# Shaping a minibinder for an HTH hxlR-type domain-containing protein

The surface that our binder covered, on an HTH hxlR-type domain-containing protein, had three parts: a nonpolar loop of methionine and prolines, the strands flanking it, and a more polar stretch of helices. Everything said here about structures and binding came from computational predictions, not from measurements.

The target sequence was: MDAAPSDPQSEARPGDACRTRVVLGIVGDKWSLLVVRNLRDGPRRFTELKRAIDGISQRMLTVTLRGLERDGILTRTVHNVMPPHVSYELTEMGSTLREATAPLLEWSVAHLARIDDARAAYDARTDPPMTS

The starting minibinder, 94 residues long, was: SMVKEALDKVLEAVEEKAKELEGKGEGEAIKSIARAFIKSLFELYPDVGGVDEEQIENIVDFLRKLRQAVIESGSAEELEEKATKAYLELLAKI

This is the structural model for those sequences.
Amino acid sequence: MDAAPSDPQSEARPGDACRTRVVLGIVGDKWSLLVVRNLRDGPRRFTELKRAIDGISQRMLTVTLRGLERDGILTRTVHNVMPPHVSYELTEMGSTLREATAPLLEWSVAHLARIDDARAAYDARTDPPMTS
Amino acid sequence: SMVKEALDKVLEAVEEKAKELEGKGEGEAIKSIARAFIKSLFELYPDVGGVDEEQIENIVDFLRKLRQAVIESGSAEELEEKATKAYLELLAKI
């Protein structure tokens, strides 16, 4: 793997490209992006997020939240009241990620029907009648 | 169900403790604290019939700890402290 050492922008090391793939993994994970989107208006409790994200299991939400916390995208706060409760809130970096990815989610919503139609047409042409 | 059975046992313990502490004027506080934790628990798990086995275990574990906290406490303050500790352990799982 060759790096061009003389250009500051070309001095991005191979390890930088690999670490960028980790960040792109966040963008490519639908649960992570949906959590980030649903925190756009401030802190949320676990059950509020689970209710807002159609189809997510509690286990998957827990794993997703822990990953985002580990990556510095959100913070988890335990509120010491009686009874205590937990909330999740985007960090400043997390808010910039939400802004950067919002157009992608808007695109996805706008094209759902067309994607569904394309899939149905493809499946009708390439899937012979099958038992499964 | 296991959740209903565990909940019923908490409620029985709360009634007994509230009667025990009636002379100290803490019977209503005992009931109020226990009800607050039970309410908060079922706000976390609003559809108990739709939870998986791990979630059932977590709910039942907390209810058993809450029952024990009620039995062991000699005051509302002690119940609040013990129940809060148990509830924080539940919250750590989500």

At the outset, the binder's second and fourth helices gathered around the target's loop of Met82, Pro83 and Pro84. The end of the fourth helix reached target Arg66 and Arg76, while binder Tyr45 and Gln55 hydrogen-bonded to target Gln58. Every mutation was made in the binder, starting from the best version so far, which we called the working design.

## Leu44His and Lys93Ile

Together, Leu44His and Lys93Ile were expected to hurt badly. Leu44, in the second helix, had rested against target Thr47, while Lys93, in the fourth, only grazed target Thr62 and Arg66. The variant could not be placed reliably on the target, so there were no new contacts to read, and neither mutation could be singled out.

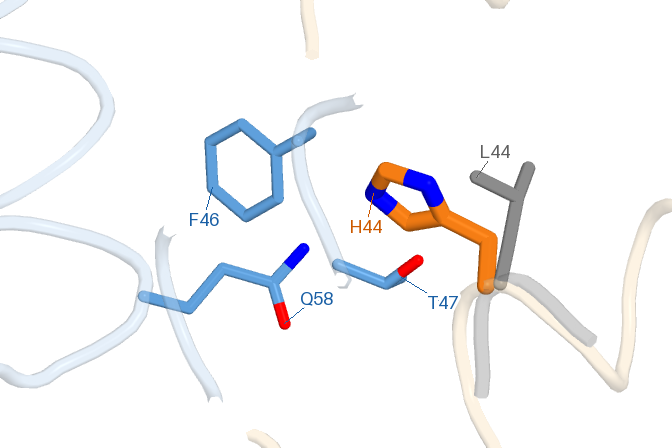
Leu44His is shown near target Phe46, Thr47 and Gln58, with the old side chain gray, the new one orange and the target's residues blue. The close-ups each come from a single predicted structure, whose polar contacts are dashed; a bond that most other predictions lack is treated as absent in the text.

## Phe37Tyr and Ala92Phe

The pairing of Phe37Tyr with Ala92Phe was expected to hurt. In the second helix, tyrosine still covered target Met82, Pro83 and Pro84. In the fourth, Phe92 merely brushed target Arg66 and Arg76, and the backbone hydrogen bond to Arg66 passed from binder position 92 to Lys93. Binder Asp52 gained a salt bridge to target Arg59, but binder Ile33, Leu44 and Ile94 lost contacts. Perhaps the added bulk disturbed the fit.

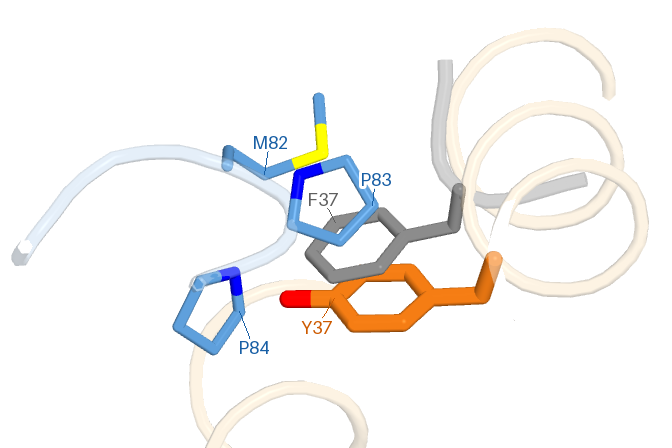
Phe37Tyr is shown with target Met82, Pro83 and Pro84.

## Thr84Ser

Thr84Ser was expected to make little difference, and we left it behind. Serine met target Pro84 from the fourth helix just as threonine had, suggesting that the methyl group was dispensable. Among the shifts elsewhere, binder Gln55 let go of target Gln58.

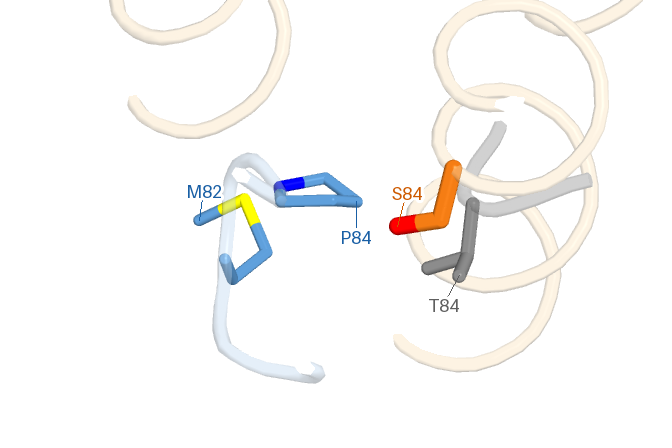
Thr84Ser appears beside target Met82 and Pro84.

## Phe37Leu

Phe37Leu was expected neither to help nor to hurt. The smaller leucine still reached target Met82 and Pro83 but not Pro84, and binder Ala36 lost touch with that loop. An aromatic ring therefore seemed optional, although the working design kept it.

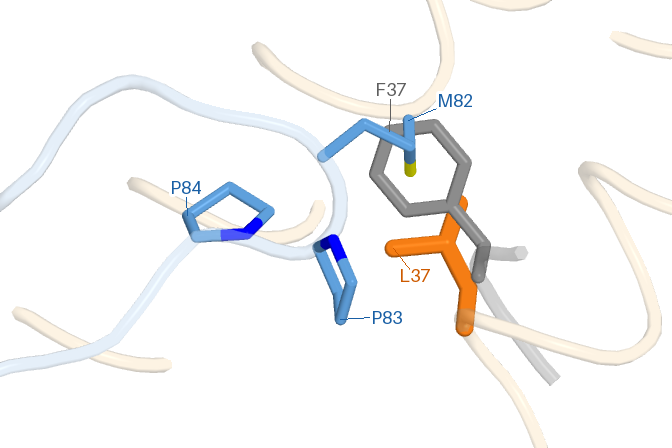
Phe37Leu is drawn against target Met82, Pro83 and Pro84.

## Tyr87Leu and Leu88Tyr

Swapping neighbors in the fourth helix, Tyr87Leu with Leu88Tyr, was expected to hurt. Position 87 kept target Pro84 but gave up Pro83. Tyr88 also kept Pro84, adding contact with target Val78 and a hydrogen bond to target Asn80. Meanwhile, binder Ile33 and Ala36 came away from target Met82, and binder Leu44 from target Thr47. The lost packing may have outweighed the gains.

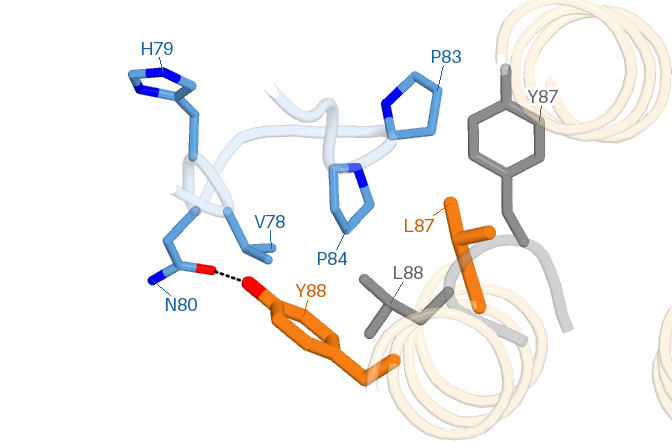
Tyr87Leu and Leu88Tyr are shown with target Val78, Asn80, Pro83 and Pro84.

## Ser40Gly and Glu80Asp

Ser40Gly plus Glu80Asp was expected to hurt severely. Ser40, in the second helix, had touched target Pro83, and Glu80, in the fourth, had lain against target Met82. No trustworthy arrangement of the complex emerged. Both replacements were shorter and less favorable to a helix, a plausible explanation that left their separate effects unknown.

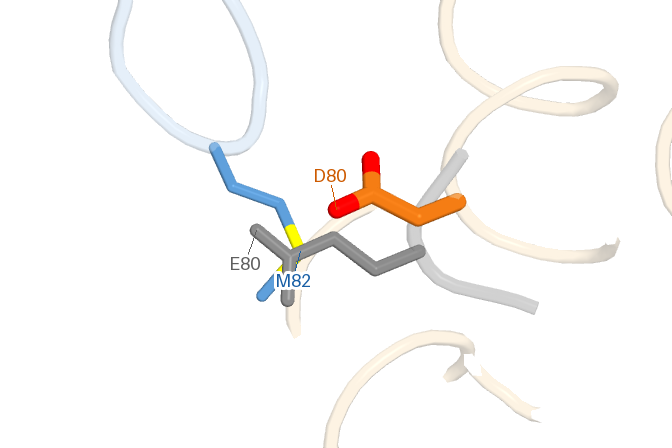
Glu80Asp appears next to target Met82.

## Leu91Tyr

On its own, Leu91Tyr was expected to hurt greatly. Leu91, late in the fourth helix, had nestled against target Pro84, His85 and Val86. Tyrosine preserved the backbone hydrogen bond to target Arg76 but lost Pro84, and binder Tyr45 and Gln55 both lost their hydrogen bonds to target Gln58. The ring may have been too large, nudging the whole binder.

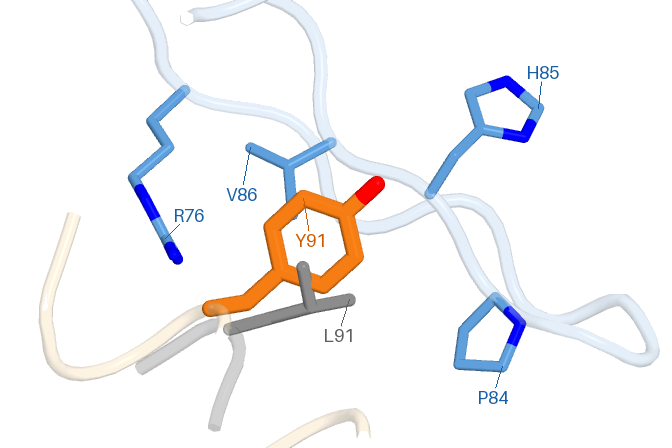
Leu91Tyr is drawn among target Arg76, Pro84, His85 and Val86.

## Ala92Thr

Little change was expected from Ala92Thr. Threonine only skimmed target Arg66 and Arg76, while binder Lys93 took over the backbone hydrogen bond to Arg66, which may have compensated. The starting sequence remained our working design.

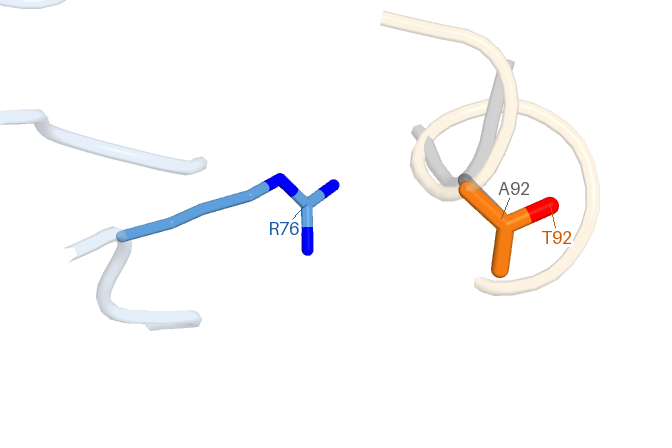
Ala92Thr is shown beside target Arg76.

## Pro46Glu and Gln55Glu

Together, Pro46Glu and Gln55Glu were expected to help, and both entered the working design. Pro46, in a binder loop, had made no lasting contact, whereas glutamate formed a salt bridge with target Arg51. In the third helix, Glu55 stayed against target Gln58 but gave up the hydrogen bond to it, instead touching target Arg59 and bonding to its backbone.

Nearby, binder Leu44 gained contact with target Phe46 and a backbone hydrogen bond to target Gln58, as binder Tyr45 lost its own bond there. Negative charge plausibly suited this arginine-bearing surface, though we could not divide the credit between the mutations.

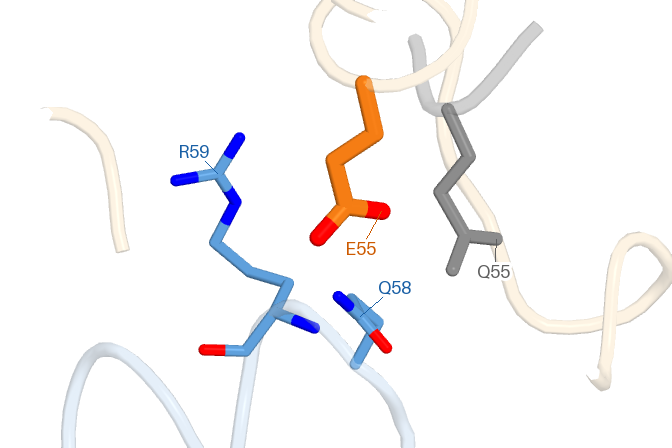
Gln55Glu appears with target Gln58 and Arg59.

## Leu88Glu

Leu88Glu was expected to hurt badly. Leucine had leaned on target Pro84, and with glutamate the binder found no dependable placement. The likely problem was setting a charge, which prefers water, against a nonpolar proline ring.

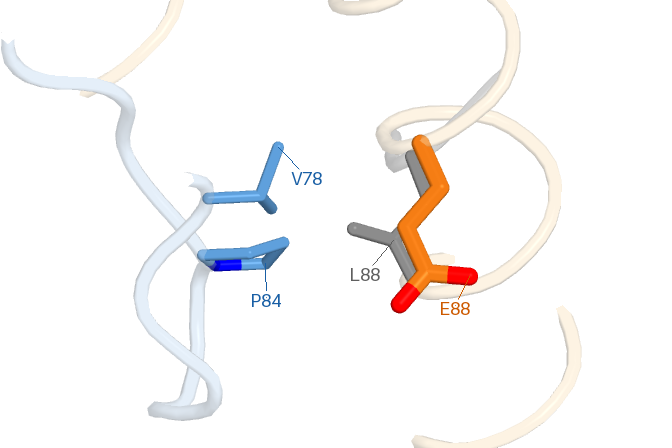
Leu88Glu is drawn near target Val78 and Pro84.

## Thr84Ser, revisited

Tried on the updated working design, Thr84Ser was again expected to be neutral. Contact with target Pro84 persisted and nothing else shifted, reinforcing the idea that the methyl group mattered little. Threonine stayed.

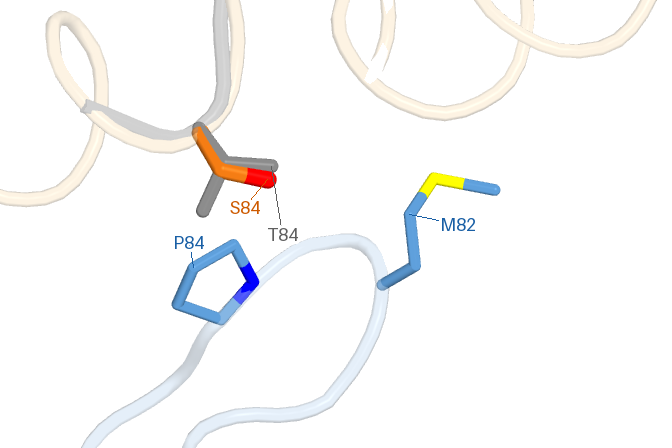
Thr84Ser is shown with target Met82 and Pro84.

## Val51Leu

Val51Leu was expected to help, and it joined the working design. From the loop before the binder's third helix, valine had scarcely reached target Gln58. Leucine, longer by one carbon, settled against it. With no other contact changing, the simplest reading was that it filled a small gap.

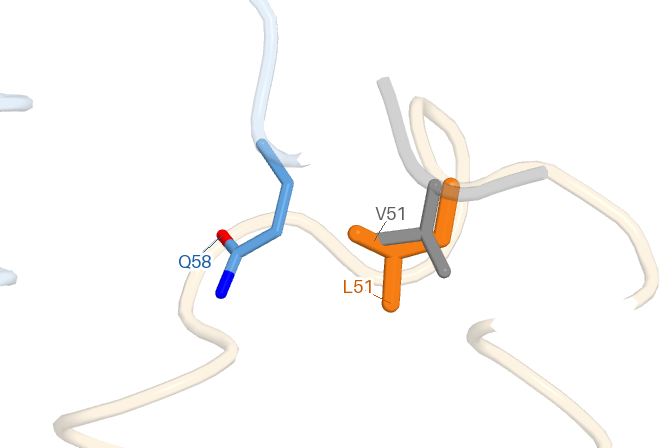
Val51Leu appears beside target Gln58.

## Tyr45Trp

In the same binder loop, Tyr45Trp was expected to hurt severely. Tryptophan lay against target Gln58 as tyrosine had, but binder Glu55 lost its contact there. Crowding by the larger ring was possible, although so small a contact change hardly explained so large an effect.

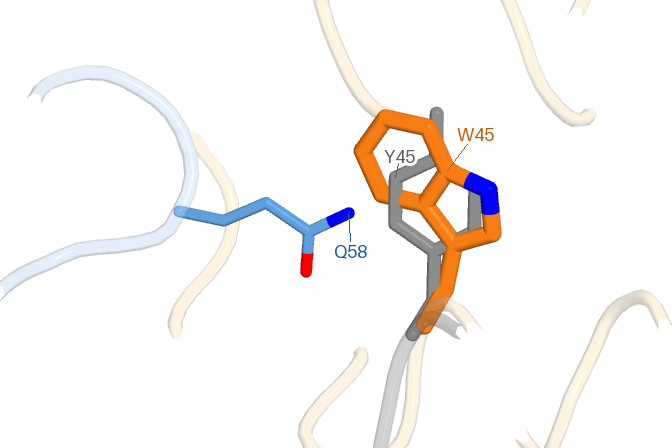
Tyr45Trp is drawn with target Gln58.

## Leu44Phe

The Leu44Phe mutation was expected to hurt. Phenylalanine retained both the packing against target Phe46 and the backbone hydrogen bond to target Gln58, and binder Ile94 gained a backbone bond to target Arg66. The contacts did not account for this outcome.

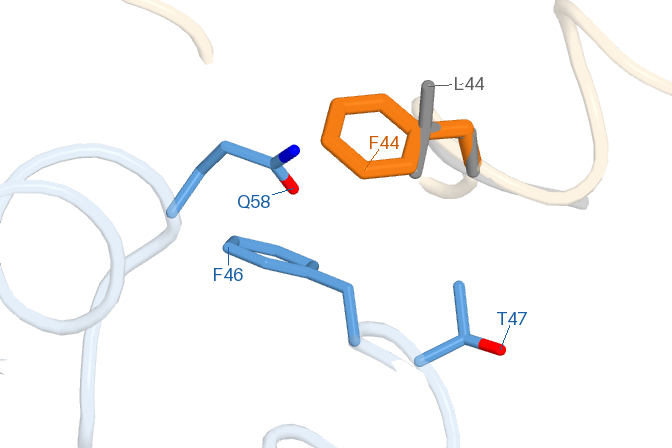
Leu44Phe is shown near target Phe46, Thr47 and Gln58.

## Lys93Trp and Ile94Glu

At the binder's tail, Lys93Trp with Ile94Glu was expected to hurt greatly. Position 93 traded its backbone hydrogen bond to target Arg66 for contact with target Arg76 and Val78. Position 94 left target Phe46 and only grazed Arg66. Binder Leu44, Tyr45 and Glu46 also parted from target Phe46, Gln58 and Arg51, respectively. Uncovering that nonpolar phenylalanine may have been costly, but neither mutation was tested alone.

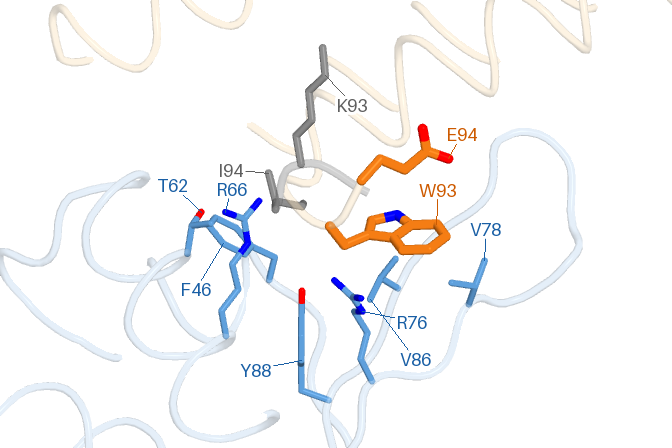
Lys93Trp and Ile94Glu appear with target residues including Phe46, Arg66, Arg76 and Val78.

## Ser40Pro and Leu44Phe

Combining Ser40Pro with Leu44Phe was expected to hurt badly. Ser40 had met target Pro83, and Leu44 target Phe46 and Gln58, but the variant yielded no credible complex. Since Leu44Phe alone had been milder, proline probably added damage, perhaps by distorting the second helix.

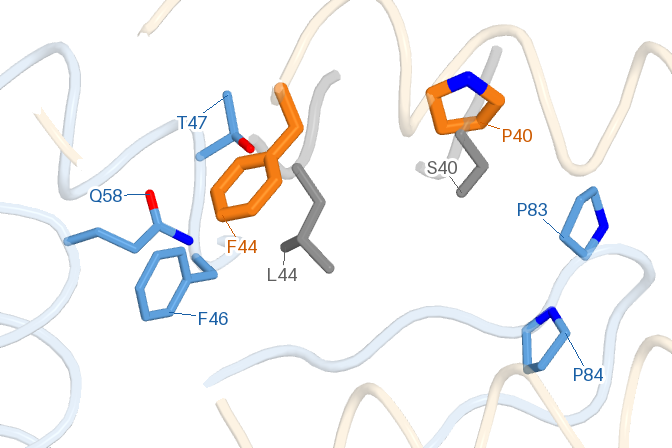
Ser40Pro and Leu44Phe are overlaid on the working design's pose, with target Phe46, Thr47, Gln58, Pro83 and Pro84.

## Pro46Glu, Gln55Glu and Val51Leu together

The best design overall carried Pro46Glu, Gln55Glu and Val51Leu. Relative to the start, these mutations were expected to help greatly, and the interface was predicted with confidence.

Its sequence was: SMVKEALDKVLEAVEEKAKELEGKGEGEAIKSIARAFIKSLFELYEDVGGLDEEEIENIVDFLRKLRQAVIESGSAEELEEKATKAYLELLAKI

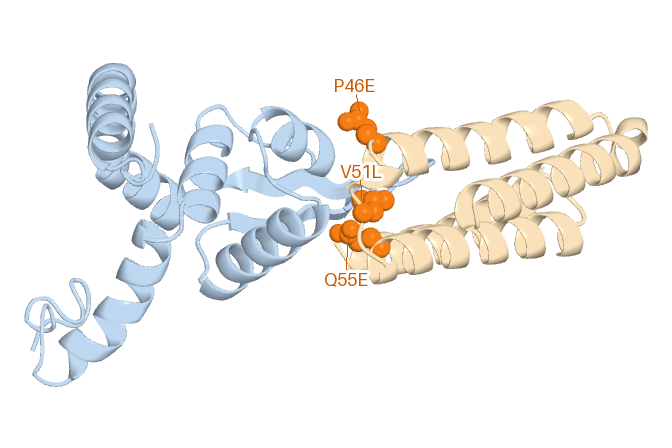
The whole final complex shows the target in pale blue and the binder in pale orange, with side chains that differ from the start as orange spheres.

So what did this target want from a binder? Around its Met82, Pro83 and Pro84 loop, the predictions favored a largely nonpolar cradle, built from binder Ile33, Ala36, Phe37, Tyr87, Leu88 and Leu91 and edged by Ser40, Glu80 and Thr84. Leucine was tolerated at binder position 37, serine at 84 and threonine at 92.

On the target's helices, they favored acidic partners for arginines: binder Glu46 for target Arg51, and binder Asp52, Glu54 and Glu55 around target Arg59. They also favored well-sized packing, with binder Tyr45 and Leu51 against target Gln58, and binder Leu44 and Ile94 against target Phe46. Backbone hydrogen bonds tied binder positions 91 and 93 to target Arg76 and Arg66.

The predictions argued against larger aromatic side chains at binder positions 44, 45 and 91, and against negative charge at 88. More tentatively, because the evidence came from paired mutations, they disfavored helix-breaking residues at 40 and giving up the nonpolar side chain at 94.